A binder for this site on the human protein Hikeshi (HIKESHI) has to meet two kinds of chemistry at once. Methionines, prolines and other nonpolar residues form a patch across strands and loops, and acidic side chains lie close beside it. Covering nonpolar surface is generally favorable, but taking water away from a charge is costly unless something replaces it.

The target sequence is: MFGCLVAGRLVQTAAQQVAEDKFVFDLPDYESINHVVVFMLGTIPFPEGMGGSVYFSYPDSNGMPVWQLLGFVTNGKPSAIFKISGLKSGEGSQHPFGAMNIVRTPSVAQIGISVELLDSMAQQTPVGNAAVSSVDSFTQFTQKMLDNFYNFASSFAVSQAQMTPSPSEMFIPANVVLKWYENFQRRLAQNPLFW

The starting binder, a helical miniprotein of 97 residues, is: SDRERLILLAKWAAILLRMALRLARRGNTEEAKELIEYAIEYLRRIEKLATTPEEEEIVEQAIEAAQEALQLLEQGKPDEVEEILQEAIELLRELIQ

Folding the sequences together gives this model.
């Protein structure tokens, strides 16, 4: 149903389902995270008139969870980037997760997704510092990451005359990096559904 | 795969029925009926994907429960809808496993 991505980490596709309409992803080492991407996973969109409210939760100084509304994902905006750097203790939002037995490691933050009616979502106000960027911001972030990887890896390309400077060294042909880059861009334009 | 699609449809149908139950408890009968009608559409798509007699029986029972819930709401009996919708949601949980 949903995916959660942090730059430099494996994508999470197996949310903890705490109710029919409530989903949670763990974010270990959350203080090192600046942005999180939440996206629709699978070929079947939200039912008509429904969407997802996205929350960020972190433990306060007493170890109690503080939940903050980051924003939304909908059929019109099925992927969103949220800025979580600078979201610290002291600013709670109304949230639908308080009555649930959610498994949490004390030092771990969480992303919560609540499936809701669009009319109900219209009454909610995200935390002021959260990013409200659309798919365009996700695409720009992803493109910059791909460009940086391509430029970095290409700077280590060696000519054929330099391919055996040491028997124990391994080399990556520069065209493999380009192929990866092009394939990743192509897959990003497609739904990355495997099951 | 058809199995993955069936599970996803069942999860959405269960959400729709849970939402309908909440609306019915609040007296929002017309909105509850709309969500149940959407859930039935999802259940009919599940019916086309079912491959075993067990799956076919479960989805048929879930459709019958959802249709009975609609009938009770039309009769102005929202208090009697809760058990039937909860039964339909439980049937969908069996499909998901």
């Amino acid at each position: 149903m949903f995916g959660c991505l942090v730059a430099g980490r494996l994508v999470q596709t197996a949310a903890q389902q705490v109710a029919e309409d409530k989903f949670v992803f763990d974010l270990p080492d959350y203080e090192s995270i600046n942005h999180v991407v939440v996206f629709m996973l699978g070929t079947i969109p939200f039912p008509e008139g429904m969407g997802g409210s996205v929350y960020f939760s972190y433990p306060d100084s007493n170890g109690m969870p503080v939940w903050q509304l980051l924003g939304f994902v909908t059929n019109g905006k099925p992927s969103a980037i949220f800025k979580i750097s600078g979201l610290k203790s002291g600013e709670g939002s109304q949230h639908p997760f308080g009555a649930m037995n959610i498994v949490r490691t004390p030092s771990v933050a969480q992303i919560g997704i609540s499936v809701e009616l669009l009319d109900s979502m219209a009454q909610q106000t995200p935390v002021g510092n959260a990013a409200v960027s659309s798919v365009d911001s996700f695409t720009q972030f992803t493109q910059k990451m791909l460009d940086n990887f391509y430029n970095f890896a290409s700077s280590f390309a060696v000519s054929q005359a330099q391919m055996t400077p040491s028997p124990s060294e391994m080399f990556i042909p520069a065209n493999v990096v380009l192929k990866w880059y092009e394939n990743f861009q192509r897959r990003l334009a497609q739904n990355p559904l495997f099951w | 795969s058809d199995r993955e699609r069936l599970i996803l449809l069942a999860k959405w149908a269960a959400i729709l029925l849970r939402m309908a139950l909440r609306l019915a408890r609040r007296g929002n009968t017309e909105e509850a009926k709309e969500l149940i009608e959407y859930a039935i559409e999802y259940l009919r798509r599940i019916e086309k994907l079912a491959t075993t007699p067990e799956e076919e029986e479960i989805v048929e029972q879930a459709i019958e429960a959802a249709q009975e819930a609609l009938q009770l709401l039309e009769q102005g009996k929202p208090d009697e809808v809760e058990e039937i919708l909860q039964e339909a949601i439980e049937l969908l949980r069996e499909l998901i496993q």

All structures and effects on binding described here are computed predictions, not measurements. Each design modifies the best one so far, called the baseline. At the start, binder helix 1 makes most of the contacts, with its W12 lying against target M1, M40, V115 and the loop from I44 to P47. Helices 2 and 4 supply the rest.

The first design is Y38K/R93K. Binder Y38, on helix 2, rests against target E48, while R93, on helix 4, forms a salt bridge with target E20. The predicted effect of the pair is that binding gets stronger, and this becomes the baseline. K38 only grazes E48, whereas K93 keeps the bridge and also lies against E20. A closer fit at that glutamate may explain the gain, though neither change is tested alone.

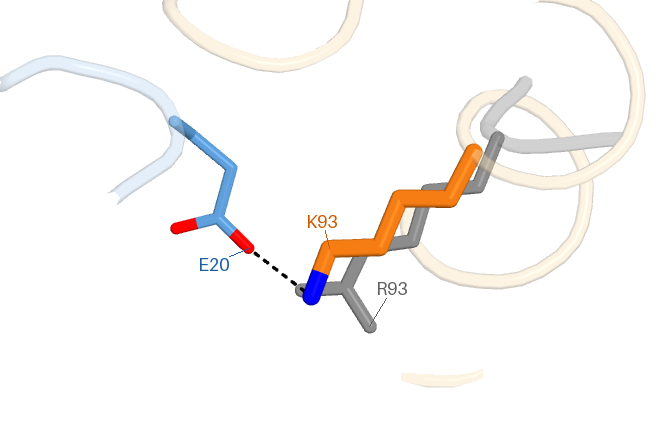
R93K beside target E20, with the old side chain in gray, the new one in orange and the target in blue. Each close-up shows one of several predicted models, with close polar atoms joined by dashes; the text counts only contacts that most of the models share.

In R26Q/E41L/K93E, binder R26 and E41 have no lasting contact with the target, and K93 is the partner of target E20. In the prediction, these changes may render the binder far less potent at binding than the baseline, and they are dropped. Q26 and L41 still make no steady contact, but E93 now puts a negative charge near E20. Trading attraction for repulsion is the most plausible cause.

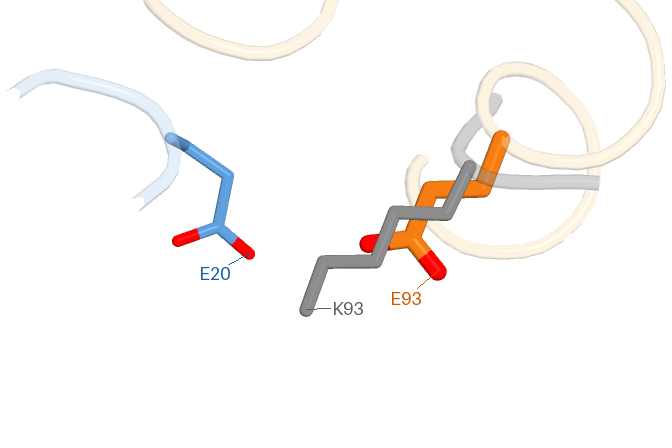
K93E, shown with target E20.

R5I/K11Y/R22Y/Y42L alters a broad stretch of the interface. Binder R5 brushes target I44, K11 lies against target M1, R22 pairs with target D21 near target K22, and Y42 covers target P47. With these changes in place, the binder is predicted to underperform the baseline by a wide margin, so none is kept. The modelled placement on the target is unreliable, leaving no trustworthy contacts from which to assign blame.

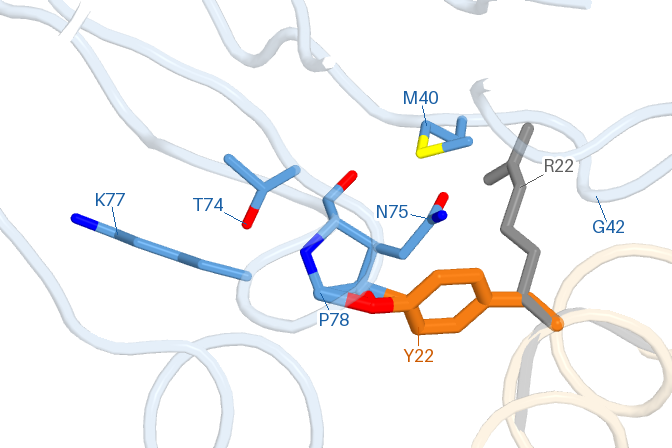
R22Y, with the old binder laid onto the new pose, and target M40, G42, T74, N75, K77 and P78.

Next comes M19K/E41L/K93E. Binder M19, on helix 1, touches target M50 and E116, E41 has no steady partner, and K93 bridges to target E20. Binding is expected to get much weaker, and the baseline stands. K19 keeps the M50 contact and adds a salt bridge to target D21 and a hydrogen bond to the backbone of target V115, but E93 again faces E20. Both designs containing E41L/K93E fare badly, and the contacts point to the charge reversal as the likelier culprit.

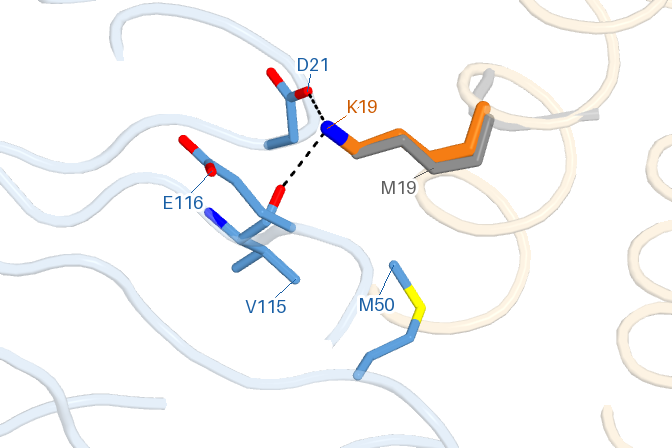
M19K among target D21, M50, V115 and E116.

In L8I/M19K/R22E/R26Q/E31R, binder L8 starts against target M1 and I44, M19 against target M50 and E116, and R22 paired with target D21. Binder R26 and E31 make no steady contact. The set may render the binder slightly more potent in the prediction, and it becomes the baseline. K19 again reaches D21, M50 and the target V115 backbone, and R31 gains a salt bridge to target D119. Lysine plausibly suits position 19 because its hydrocarbon stem can lie on methionine while its tip finds polar partners. Possible costs come along too: I8 gives up M1, and E22 sits near the like-charged D21. Elsewhere, binder K11 gains a hydrogen bond to target Q17 and binder W12 loses its packing against I44. No single change can claim the net gain.

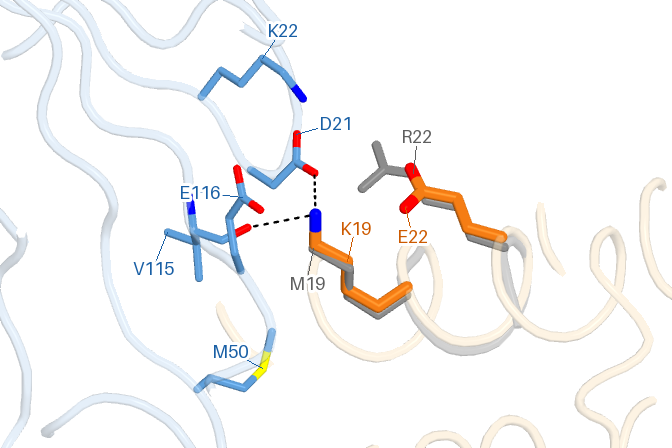
M19K/R22E with target D21, K22, M50, V115 and E116.

L35F enlarges a helix 2 residue that only skims target L117. With it in place, the modelled binder appears to fall slightly short of the baseline, so leucine stays. F35 does settle against L117, but binder W12 loses its contact with target M40. The added contact may come at the price of a poorer seat for the tryptophan.

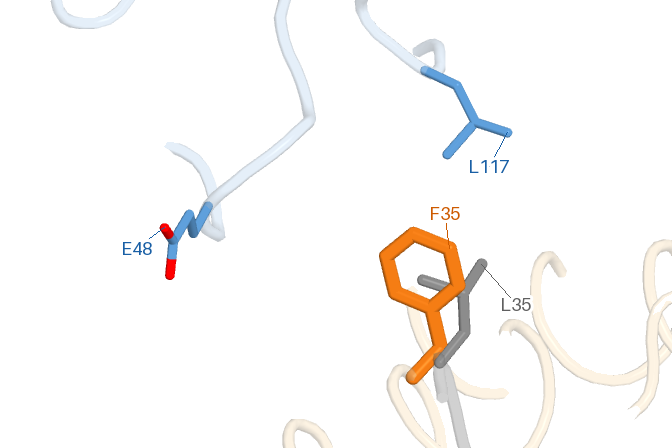
L35F near target E48 and L117.

In L9A/Q86R/E90K, binder L9 leans on target I44, while on helix 4, Q86 has no steady partner and E90 lies near the like-charged target E20. Binding is predicted to get weaker, and the design is set aside. None of the new residues holds a contact. Binder R5 loses I44, and binder W12, although it now packs against I44, loses its hydrogen bond to that residue's backbone and its contact with target M40. Alanine is probably too short to support this region, a cost that would outweigh any relief of repulsion at position 90.

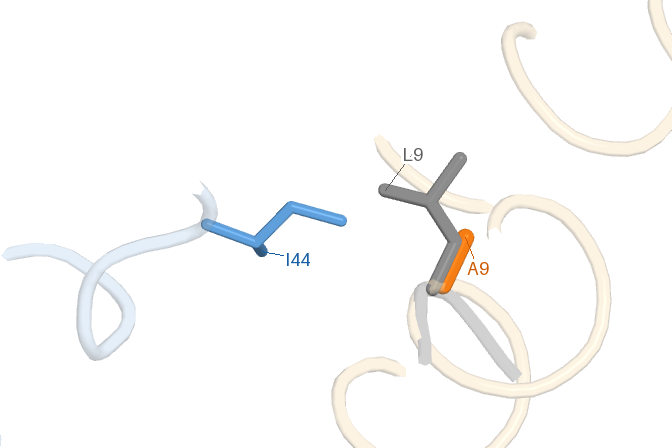
L9A and target I44.

I8L/I15M changes two isoleucines of helix 1. Binder I8 touches target I44, and I15 sits among target E20, D21, F23, M50 and V115. The pair is predicted to render the binder less potent, and both isoleucines stay. L8 regains target M1, and M15 exchanges F23 for target P47. Their neighbors gain some packing, but binder R5 loses I44, binder K11 its hydrogen bond to target Q17, and binder W12 its contact with target M40. Compact, branched side chains may seat this helix better, though the two changes cannot be separated.

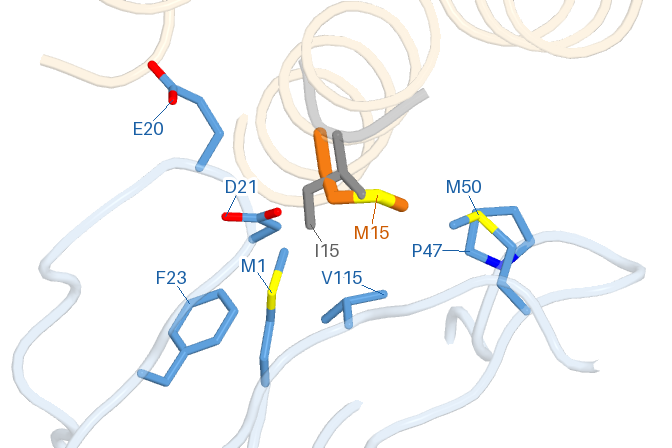
I15M surrounded by target M1, E20, D21, F23, P47, M50 and V115.

E22Q neutralizes the binder glutamate near target D21. With it in place, the binder appears to match the baseline in predicted binding, and E22 remains. Q22 removes the like-charge pairing but forms no lasting contact. Perhaps water already screens this repulsion, making it cheap.

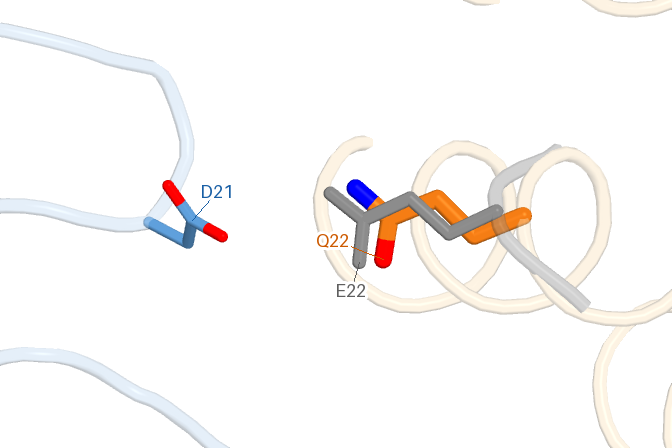
E22Q next to target D21.

K38M replaces the binder lysine that grazes target E48. The expected effect is that binding gets neither stronger nor weaker, so K38 stays. M38 lies against target P47 and E48, yet the added contact brings no evident benefit. The contacts alone do not explain why.

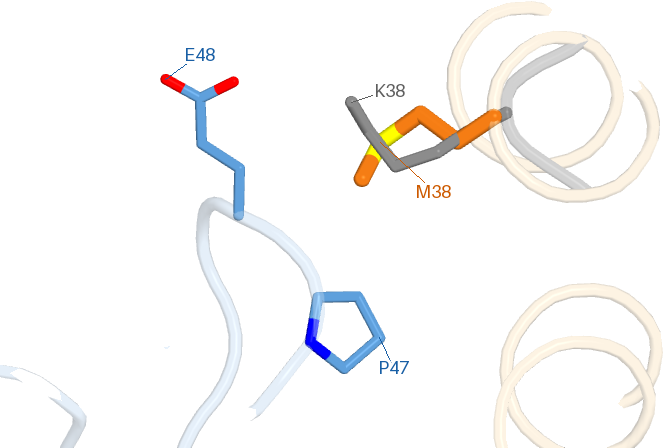
K38M with target P47 and E48.

In L23M/Q26R/I96Y, binder L23 rests on target L117, while Q26 and I96 have no steady contact. The changes may render the modelled binder slightly more potent, and they are carried forward. M23 touches L117 only lightly, the restored R26 remains without a target partner, and Y96 on helix 4 just reaches target Q17 and E20. The tyrosine could add a little coverage, but such faint contacts do not settle the cause.

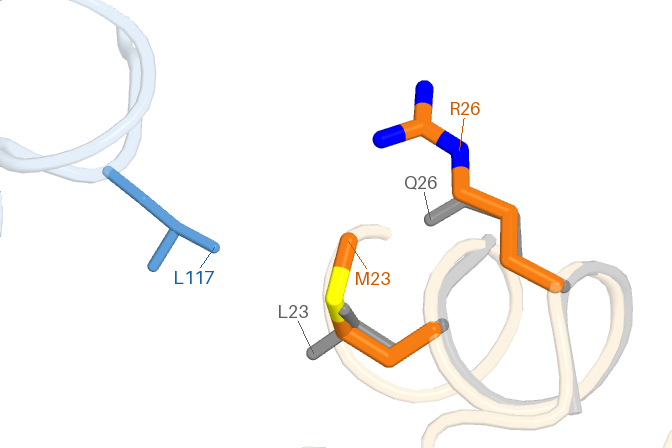
L23M/Q26R, shown with target L117.

E34Y/E90R removes two binder acids: E34, which has no lasting contact, and E90, which is near target E20. With both in place, the binder is computed to roughly match the baseline, and neither is adopted. Y34 brushes target E48, binder K38 gains a salt bridge to E48, and R90 finds no partner. The charges look better matched, but apparently these positions carry little weight.

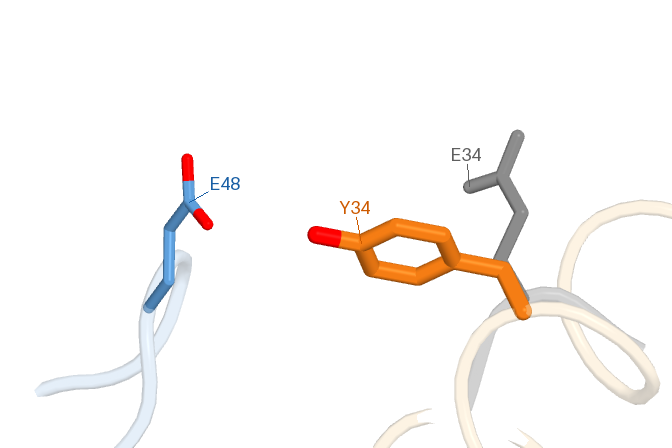
E34Y beside target E48.

R18K alters a helix 1 arginine that forms a salt bridge with target E20. Binding is expected to stay about the same, and arginine is retained. K18 lies against and bridges to both E20 and target D21, but it also approaches the positive target K22. Meanwhile binder K11 loses its hydrogen bond to target Q17, and binder K93 its packing against E20. The gains and losses may simply cancel.

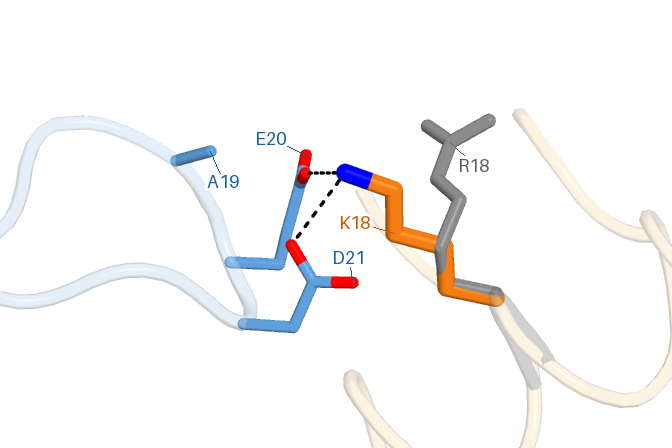
R18K with target A19, E20 and D21.

I8W puts a large aromatic ring where the binder's isoleucine touches target I44. It is predicted to render the binder less potent than the baseline, and it is dropped. W8 spreads over target M1, L41, G42 and I44. However, binder R5 loses I44, K11 loses its hydrogen bond to target Q17, and I15 trades target M50 for M1, while binder K19 nears the like-charged target K22. The ring probably shifts the helix, gaining local contact at its neighbors' expense.

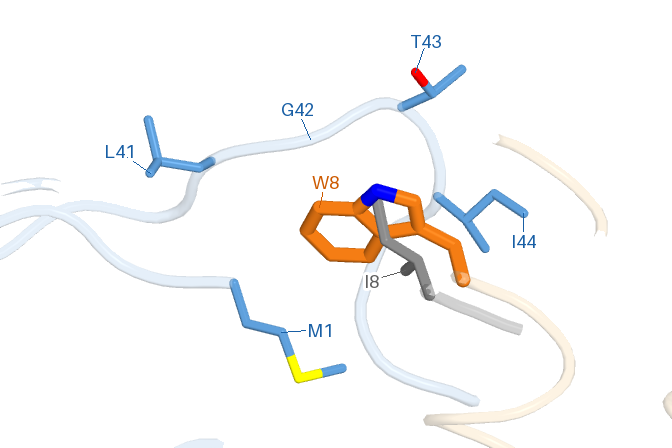
I8W against target M1, L41, G42, T43 and I44.

The best design overall is the baseline set by L23M/Q26R/I96Y. It differs from the start by L8I/M19K/R22E/L23M/E31R/Y38K/R93K/I96Y, has a confidently modelled interface, and is predicted to bind far better than the starting binder.

Its sequence is: SDRERLIILAKWAAILLRKALEMARRGNTERAKELIEKAIEYLRRIEKLATTPEEEEIVEQAIEAAQEALQLLEQGKPDEVEEILQEAIELLKELYQ

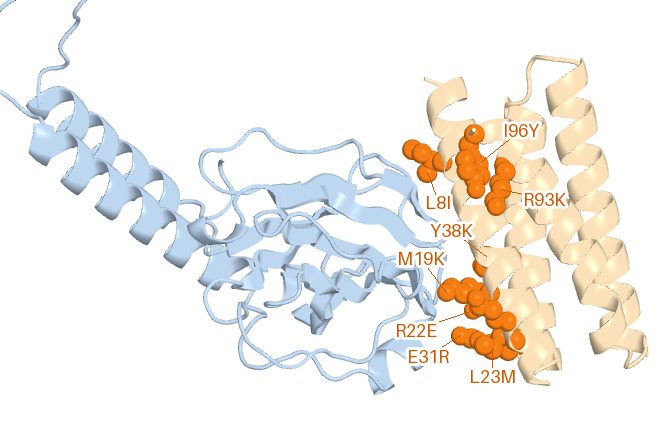
The whole final complex, with the target in pale blue, the binder in pale orange and side chains that differ from the start as orange spheres.

The predictions favor a binder that lays a nonpolar helix face on the target's patch. Binder W12, never itself varied, sits at the center and hydrogen bonds to the backbone of target I44 and P45. Medium-sized aliphatic residues surround it: binder I8 and L9 on target I44, I15 on target M50 and V115, and L16 on target P47 and M50. Binder Y42 also covers P47, and binder R5 and K11 reach target I44 and Q17 respectively.

Around this face, the favored designs meet the target's acids with long, positive side chains: binder K93 and either arginine or lysine at position 18 for target E20, binder K19 for target D21 and E116, and binder R31 for target D119. Binder positions 22, 34, 38 and 90 appear more tolerant. The predictions argue against tryptophan at binder position 8 and, mildly, phenylalanine at 35. From combined changes, they also caution against an acid at 93, alanine at 9, methionine at 15, and replacing R5, K11, R22 and Y42 together. Added contact seems worth little here when it unsettles the contacts that helix 1 already makes.